# Antibody Fv variants against the YjcQ protein

The target was YjcQ, a protein from Bacillota, and the sequence used may represent one domain of it. Its site combined helices, a short strand and loops, with hydrophobic side chains interspersed among acidic ones.

Target sequence: MAKDDYDVVVFRILVYLYAIFKGKQIFDQHIFLKVISKVEEDYLYRVLEMMQSEGLIEGLQFRKAWGGVVILINDLDDISITSDGIHYLLENSRMKKLKDFLSGQTGAIASLIQLVFTVV

Starting Fv: VH: QVQLVQSGAEVKKPGSSVKVSCKASGYTFTDYSISWVRQAPGQGLEYLGYINPKLGFTNYNDKFKGRVTITADKSTSTAYMELSSLRSEDTAVYYCARGSPRRGSRPFDVWGQGTMVTVSS VL: DVVMTQSPLSLPVTLGQPASISCRSSQSRFKRLLSNNLYWFQQRPGQSPRRLIYKGSNRDSGVPDRFSGSGSGTDFTLKISRVEAEDVGVYYCMQGLESPYTFGQGTKLEIK

In silico complex, binder last:
Amino acid sequence: MAKDDYDVVVFRILVYLYAIFKGKQIFDQHIFLKVISKVEEDYLYRVLEMMQSEGLIEGLQFRKAWGGVVILINDLDDISITSDGIHYLLENSRMKKLKDFLSGQTGAIASLIQLVFTVV
Amino acid sequence: QVQLVQSGAEVKKPGSSVKVSCKASGYTFTDYSISWVRQAPGQGLEYLGYINPKLGFTNYNDKFKGRVTITADKSTSTAYMELSSLRSEDTAVYYCARGSPRRGSRPFDVWGQGTMVTVSS
Amino acid sequence: DVVMTQSPLSLPVTLGQPASISCRSSQSRFKRLLSNNLYWFQQRPGQSPRRLIYKGSNRDSGVPDRFSGSGSGTDFTLKISRVEAEDVGVYYCMQGLESPYTFGQGTKLEIK
Repeated sequence: MAKDDYDVVVFRILVYLYAIFKGKQIFDQHIFLKVISKVEEDYLYRVLEMMQSEGLIEGLQFRKAWGGVVILINDLDDISITSDGIHYLLENSRMKKLKDFLSGQTGAIASLIQLVFTVV
Repeated sequence: QVQLVQSGAEVKKPGSSVKVSCKASGYTFTDYSISWVRQAPGQGLEYLGYINPKLGFTNYNDKFKGRVTITADKSTSTAYMELSSLRSEDTAVYYCARGSPRRGSRPFDVWGQGTMVTVSS
Repeated sequence: DVVMTQSPLSLPVTLGQPASISCRSSQSRFKRLLSNNLYWFQQRPGQSPRRLIYKGSNRDSGVPDRFSGSGSGTDFTLKISRVEAEDVGVYYCMQGLESPYTFGQGTKLEIK
């Protein structure tokens, strides 16, 4: 499973933001960039724009530059998970498979999964 | 008026520890992070780390990991920075500065007055 | 760690003349994010640092409009349109994108 797969990046973002929503983490831009792993900047903006367009997250402001490049004009720390994002994380079959797969790994993502899903 | 007031100057021997306090007033202490930055005489600024007082989360510059501990006391609105195993190169003015853990805030918008820590034999 | 390189390190200026300070980042991965996470600080002699510019080009409250920040990618500039005696001090850029936050070496502004 490639680290830059759309669904993998979406899962990582939603788990981190849900941990913040639950009061288990704070938003720290350094941690956010570490959690999403080796994602290129242009791809990150496209993922974030699509997630927001689909109502999974909110609070970001984007602008299209010349050549169709997506530019973030406010801050990453303006990001919030929505109720639809929480439901998608908890209920979507692909997210459930990613939870199981990534929980068996080490590092930041496994620790976040454990933090967020401790009841199970 | 937002204010950060630090403890007084300290003179320490090599190998000892120092603990500097930073008392916040004029705002809700738990809504903002407190960072620590130092400046050796005649030198530039160097970041040490921060604490989020609400949840107790810390993040340290790896250069100082193992020697620096940042804490907060919500009841007194006071943050602390402790540096252990002091060396002569730790001689510096130590500043606390306010930052925010979340949206709309900007790092280091309010600074304490600084605390001179001198490490000499 | 991201290295922030300032130029010049010493800047003697005649009163009323413009001044310009350059800051370059070693960080190349998140160039556009860096542009929104670039800060400038002023430290007057014997004082604590004071933030002048946040997020690349936004002037803090109470900072005179003769100060302006600009730049993109990895190259940033602080300009003072007309230097005044009170502007004497050391100026630092800082990146706030990646931990640890890192400052440039400082630029000492002096009146000729």

Residues were numbered sequentially along each chain rather than by an antibody convention. All structures and effects on binding were computed predictions, presumably reasonable but never measured.

In the starting model, the heavy-chain loops CDR-H2 and CDR-H3 lay against the target loop from K24 to D28, and CDR-H3 also reached target D78. The light-chain loop CDR-L1 met the helix carrying target E41, D42 and Y45, while CDR-L2 contacted target D75 and CDR-L3 covered target Q29, H30 and L33. Each candidate was built on, and compared with, the best design up to that point, called the baseline.

1. Light-chain G96H, in CDR-L3, was predicted to stabilize the complex and was carried forward. Histidine, like glycine before it, only grazed target Q29. Elsewhere, heavy-chain P101 lost its packing against target I26, and light-chain L33 lost its packing against target Y45. The contacts therefore did not explain the gain. Replacing a flexible glycine may have restrained the loop in a suitable shape.

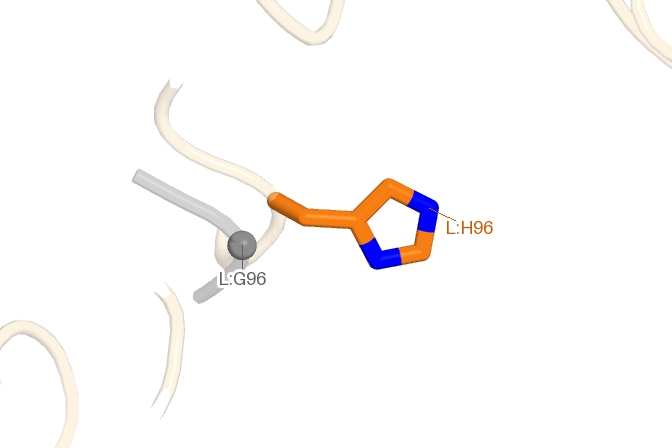
Light-chain G96H, with the old side chain gray and the new one orange; target residues are blue in close-ups, but none is near enough to appear here. Dashes in these pictures mark polar contacts in a single prediction; the text counts only contacts that most of the models share.

2. Heavy-chain R103L in CDR-H3, combined with light-chain R32L in CDR-L1, gave lower predicted affinity, and the baseline was kept. At heavy-chain position 103, arginine had rested against target D78, whereas leucine lay against target I26. At light-chain position 32, leucine preserved the backbone hydrogen bond to target E41 and the packing against E41 and Y45. It added contact with target I71 but could not form the salt bridge to target D42. A new salt bridge between heavy-chain R102 and target D78 was evidently not enough to compensate. Removing polar groups near acidic residues may have been costly, but this candidate did not separate the two mutations.

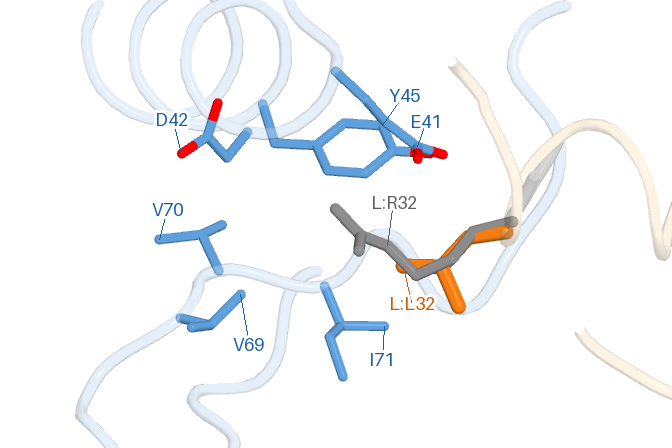
Light-chain R32L with target E41, D42, Y45 and I71.

3. Heavy-chain F57Q, in CDR-H2, had a large positive predicted effect, and this candidate became the baseline. Phenylalanine had lain across target Q25, I26 and I31. Glutamine stayed against I26 and formed a hydrogen bond to its backbone. In addition, heavy-chain Y50 gained a hydrogen bond to target H30, and light-chain L33 came into contact with target L33. The edge of this target loop probably suited an amide, which can pair with an exposed backbone group as a phenyl ring cannot.

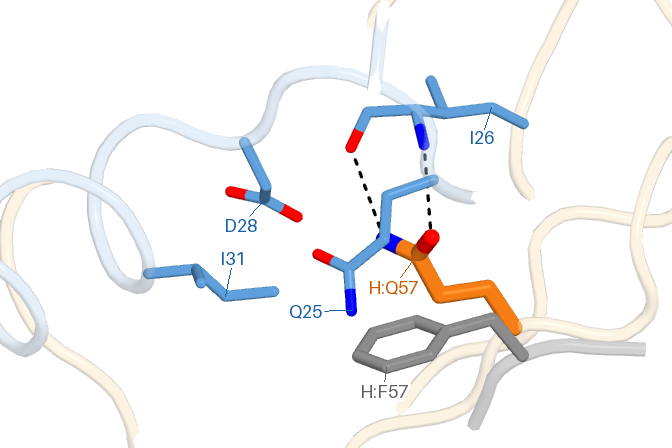
Heavy-chain F57Q with target Q25, I26, D28 and I31.

4. Heavy-chain L55Y, also in CDR-H2, was predicted to destabilize the complex and was not retained. Leucine had contacted target Q25 and I26, and tyrosine kept both while extending to target G23. With no contact lost, the cause was unclear. A bulky, rigid ring may have fitted this loop less comfortably than leucine, despite its longer reach.

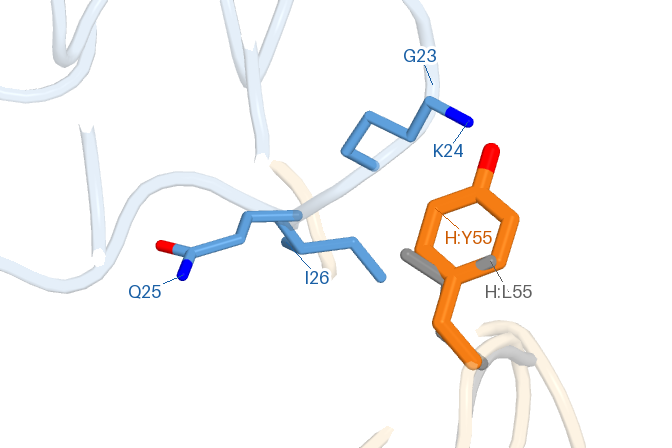
Heavy-chain L55Y beside target G23, K24, Q25 and I26.

5. Heavy-chain R103K, in CDR-H3, left predicted affinity about the same, so the baseline stood. In the baseline model, arginine formed hydrogen bonds to target S80 and to the backbone of target D77. Lysine made only marginal contact with target D77 and D78, and the backbone hydrogen bond from heavy-chain G104 to D77 also disappeared. These particular bonds apparently contributed little, at least when another polar side chain remained beside the acidic loop.

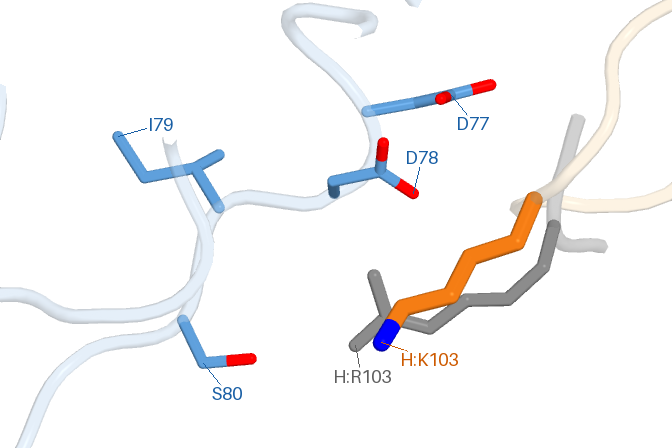
Heavy-chain R103K with target D77, D78, I79 and S80.

6. Heavy-chain K54M, in CDR-H2, had an essentially neutral predicted effect and was not carried forward. Both side chains rested against target I26. Methionine resembles the long hydrocarbon portion of lysine without its terminal charge, which suggested that this contact did not depend on the charge.

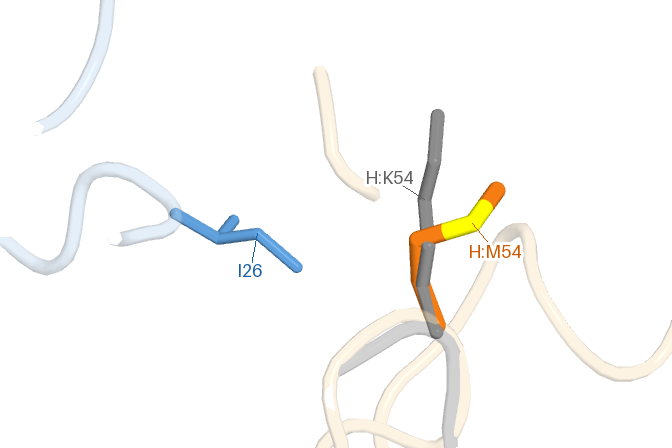
Heavy-chain K54M beside target I26.

7. Light-chain K31H, in CDR-L1, was predicted to destabilize the complex strongly, and lysine was kept. The lysine backbone had formed a hydrogen bond to target E41, whereas histidine merely lay against that residue. Nearby, light-chain R29 lost both its hydrogen bond to the backbone of target S37 and its contact with target K38. The hydrogen bond to target H30 passed from heavy-chain Y50 to heavy-chain N59. A side chain can influence bonds made by the main chain, and histidine may have shifted the stretch of CDR-L1 that held E41. Loss of positive charge beside an acidic helix could also have contributed.

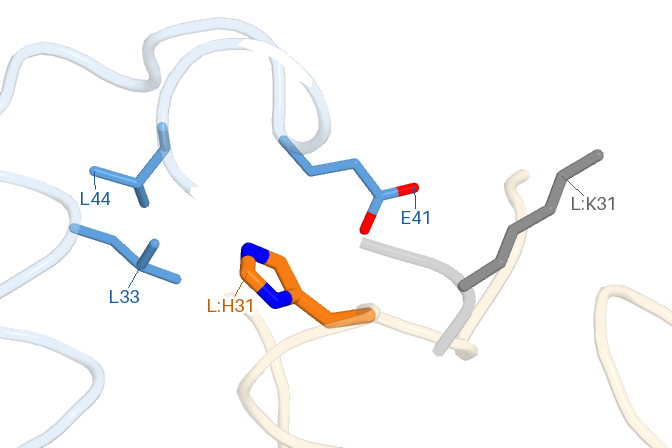
Light-chain K31H with target L33, E41 and L44.

8. Heavy-chain K54R in CDR-H2 and heavy-chain R103L in CDR-H3 together had a negative predicted effect, leaving the baseline unchanged. Arginine at position 54 only brushed target I26, against which lysine had packed. Leucine at position 103 gave up the hydrogen bonds to target D77 and S80 and found no consistent partner. Heavy-chain G104 also lost its bond to D77, and heavy-chain Y50 exchanged its contacts with target H30 for packing against target D28. Neither mutation was tested alone. R103L was shared with candidate 2, which suggested, without establishing, that leucine was poorly suited to the acidic loop.

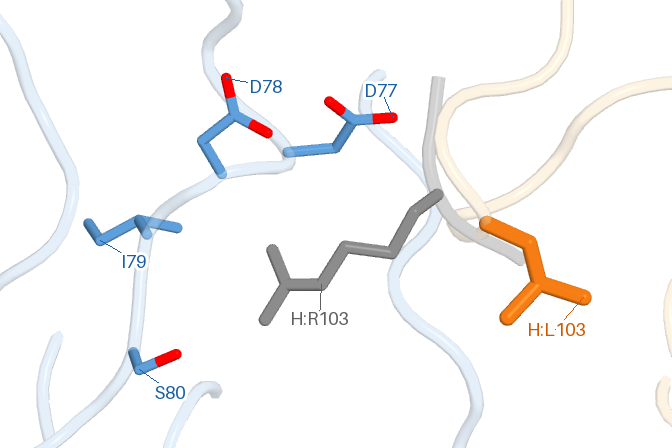
Heavy-chain R103L with target D77, D78, I79 and S80.

9. Heavy-chain N52F in CDR-H2 and heavy-chain G104I in CDR-H3 together gave higher predicted affinity, and both entered the baseline. Phenylalanine sat against target I26, as asparagine had. Isoleucine traded the glycine backbone's hydrogen bond to target D77 for packing against target I26 and D28. Heavy-chain R103 gained packing and a salt bridge with D77. Heavy-chain Y50 and N59 lost contact with target H30, and Y50 settled against D28. Surrounding the hydrophobic I26 with nonpolar side chains was a plausible source of the gain, although this comparison could not divide the credit.

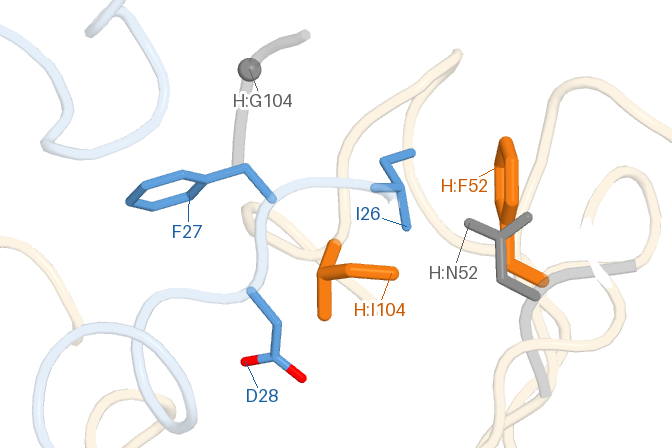
Heavy-chain G104I and N52F with target I26, F27 and D28, with the old binder superimposed on the new pose.

10. Light-chain R32I, in CDR-L1, produced no appreciable change in predicted affinity, and arginine remained in the baseline. Isoleucine lost the salt bridges to target E41 and D42, the hydrogen bond to the backbone of target V70 and the contact with target V69. It preserved the backbone hydrogen bond to E41 and the packing against target E41, Y45 and I71, while light-chain L33 gained contact with target L33. The backbone bond and nonpolar packing thus appeared to matter more than charge. This also made R32L a less likely cause of the decline in candidate 2, though both the side chain and the baseline differed.

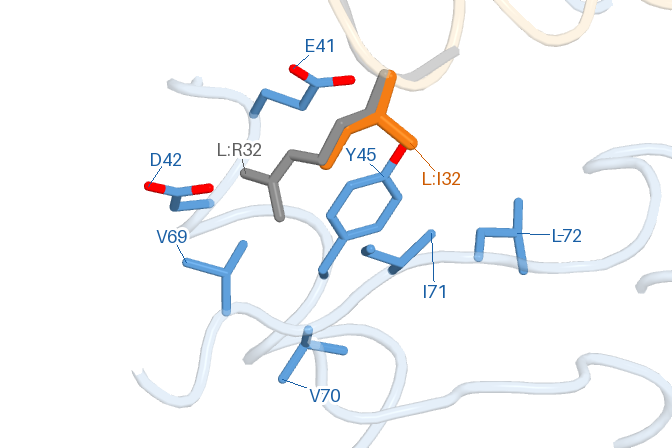
Light-chain R32I with target E41, D42, Y45 and V69 through L72.

11. With heavy-chain I104S, in CDR-H3, predicted affinity was lower, so isoleucine was retained. Serine lost the packing against target I26 and D28 and only skimmed target D77. Its neighbours also let go of D77: heavy-chain R103 lost its packing and salt bridge, and heavy-chain S105 lost its hydrogen bond. This single mutation supported a role for isoleucine itself, whose bulk probably both covered I26 and helped position the adjacent residues.

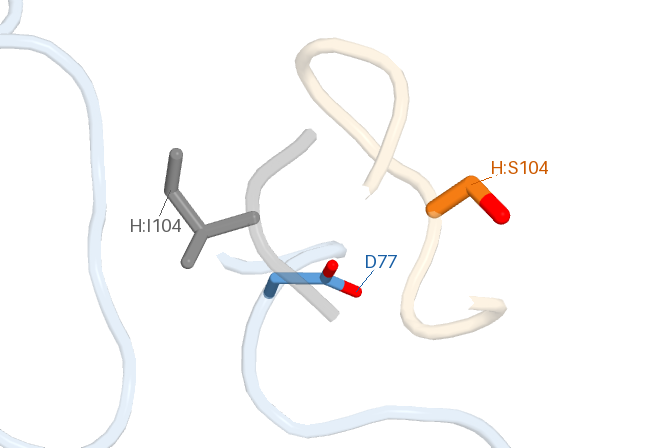
Heavy-chain I104S with target D77, with the old binder superimposed on the new pose.

12. Heavy-chain R103T, in CDR-H3, was predicted to leave the stability of the complex about the same and was not adopted. In the baseline, arginine lay against target D77 and formed salt bridges with target D75, D77 and D78. Threonine replaced these with a hydrogen bond to D77. Contacts also appeared between heavy-chain Q57 and target Q25, and between light-chain L33 and target L33. Taken with the lysine and leucine candidates, this suggested that a polar side chain sufficed here, with or without a positive charge. Surface salt bridges often yield little net benefit because charged groups must shed water to form them.

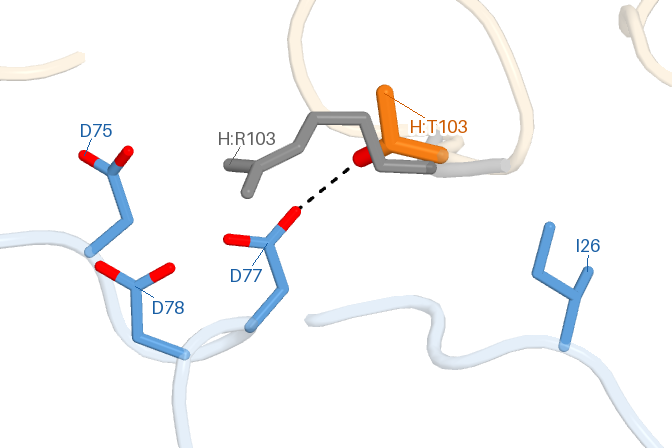
Heavy-chain R103T with target I26, D75, D77 and D78.

13. Heavy-chain R102G and S105R, both in CDR-H3, were jointly predicted to destabilize the complex, and neither was kept. Position 102 had only glancing contact with target I26 before and after. At position 105, serine's hydrogen bond to target D77 gave way to packing against D77 and salt bridges with target D75 and D77. However, heavy-chain R106 lost its own salt bridge to D75, heavy-chain L55 lost contact with I26, and light-chain R32 lost contact with target V69, although some packing was gained elsewhere. The new arginine may have competed with its neighbour, or the glycine may have loosened the loop; the paired mutations left this unresolved.

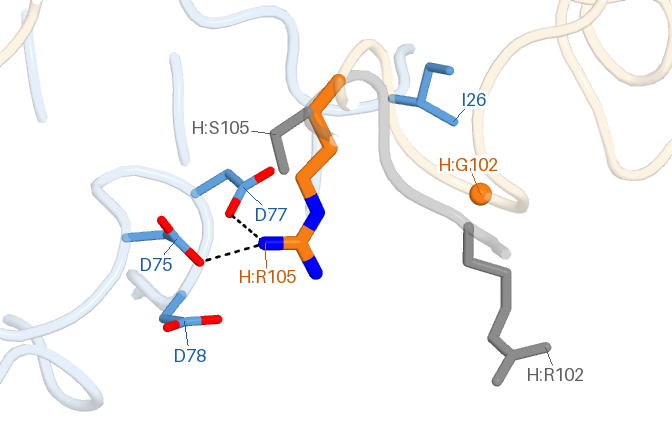
Heavy-chain S105R and R102G with target I26, D75, D77 and D78.

14. Heavy-chain S105I, in CDR-H3, had a large negative predicted effect, and the baseline was kept. Isoleucine could not reproduce serine's hydrogen bond to target D77 and scarcely reached target F27. Heavy-chain R103 lost its salt bridge to target D78, and heavy-chain L55 and I104 both lost their packing against target I26. A branched, nonpolar side chain probably disturbed the fit of CDR-H3 between the two target loops. A preference for a small polar residue here was also consistent with candidate 13.

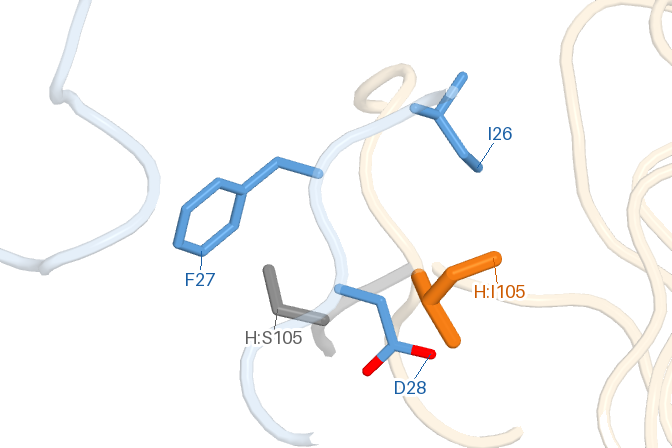
Heavy-chain S105I with target I26, F27 and D28, with the old binder superimposed on the new pose.

The best design overall was candidate 9, which carried light-chain G96H and heavy-chain N52F, F57Q and G104I. Its predicted affinity was much higher than that of the starting Fv, and its interface was modelled with confidence.

Final Fv: VH: QVQLVQSGAEVKKPGSSVKVSCKASGYTFTDYSISWVRQAPGQGLEYLGYIFPKLGQTNYNDKFKGRVTITADKSTSTAYMELSSLRSEDTAVYYCARGSPRRISRPFDVWGQGTMVTVSS VL: DVVMTQSPLSLPVTLGQPASISCRSSQSRFKRLLSNNLYWFQQRPGQSPRRLIYKGSNRDSGVPDRFSGSGSGTDFTLKISRVEAEDVGVYYCMQHLESPYTFGQGTKLEIK

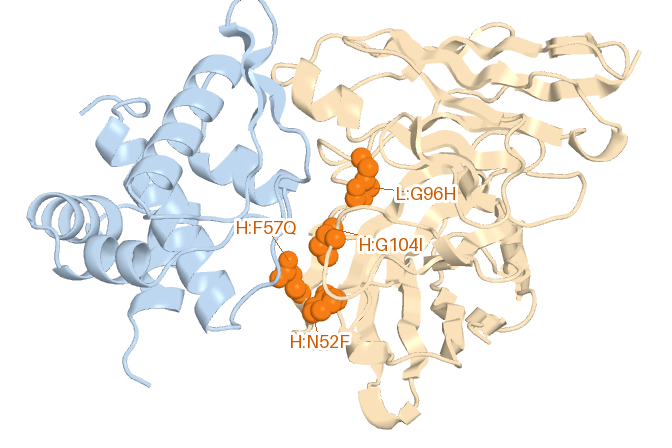
The whole final complex, with the target pale blue, the binder pale orange and the side chains that differ from the start shown as orange spheres.

Around target I26, the predictions favored nonpolar cover combined with a hydrogen bond to the target backbone. Heavy-chain F52, L55 and I104 supplied the cover, although F52 was never assessed alone, and heavy-chain Q57 supplied the bond. Beside target D75, D77 and D78, they favored a small hydrogen-bonding serine at heavy-chain position 105 and accepted arginine, lysine or threonine at heavy-chain position 103. At target E41, they favored intact backbone hydrogen bonds from light-chain residues 31 to 33, with lysine at position 31 and a side chain at position 32 able to pack against target Y45 and I71. Histidine was preferred to glycine at light-chain position 96, for reasons that remained unclear.

The predictions argued against aromatic replacement of heavy-chain L55 by tyrosine, phenylalanine at heavy-chain position 57, serine at heavy-chain position 104 and, less certainly, leucine at heavy-chain position 103. The most damaging substitutions were light-chain K31H and heavy-chain S105I, each of which removed a modelled hydrogen bond to an acidic target residue and disturbed the contacts of its neighbours.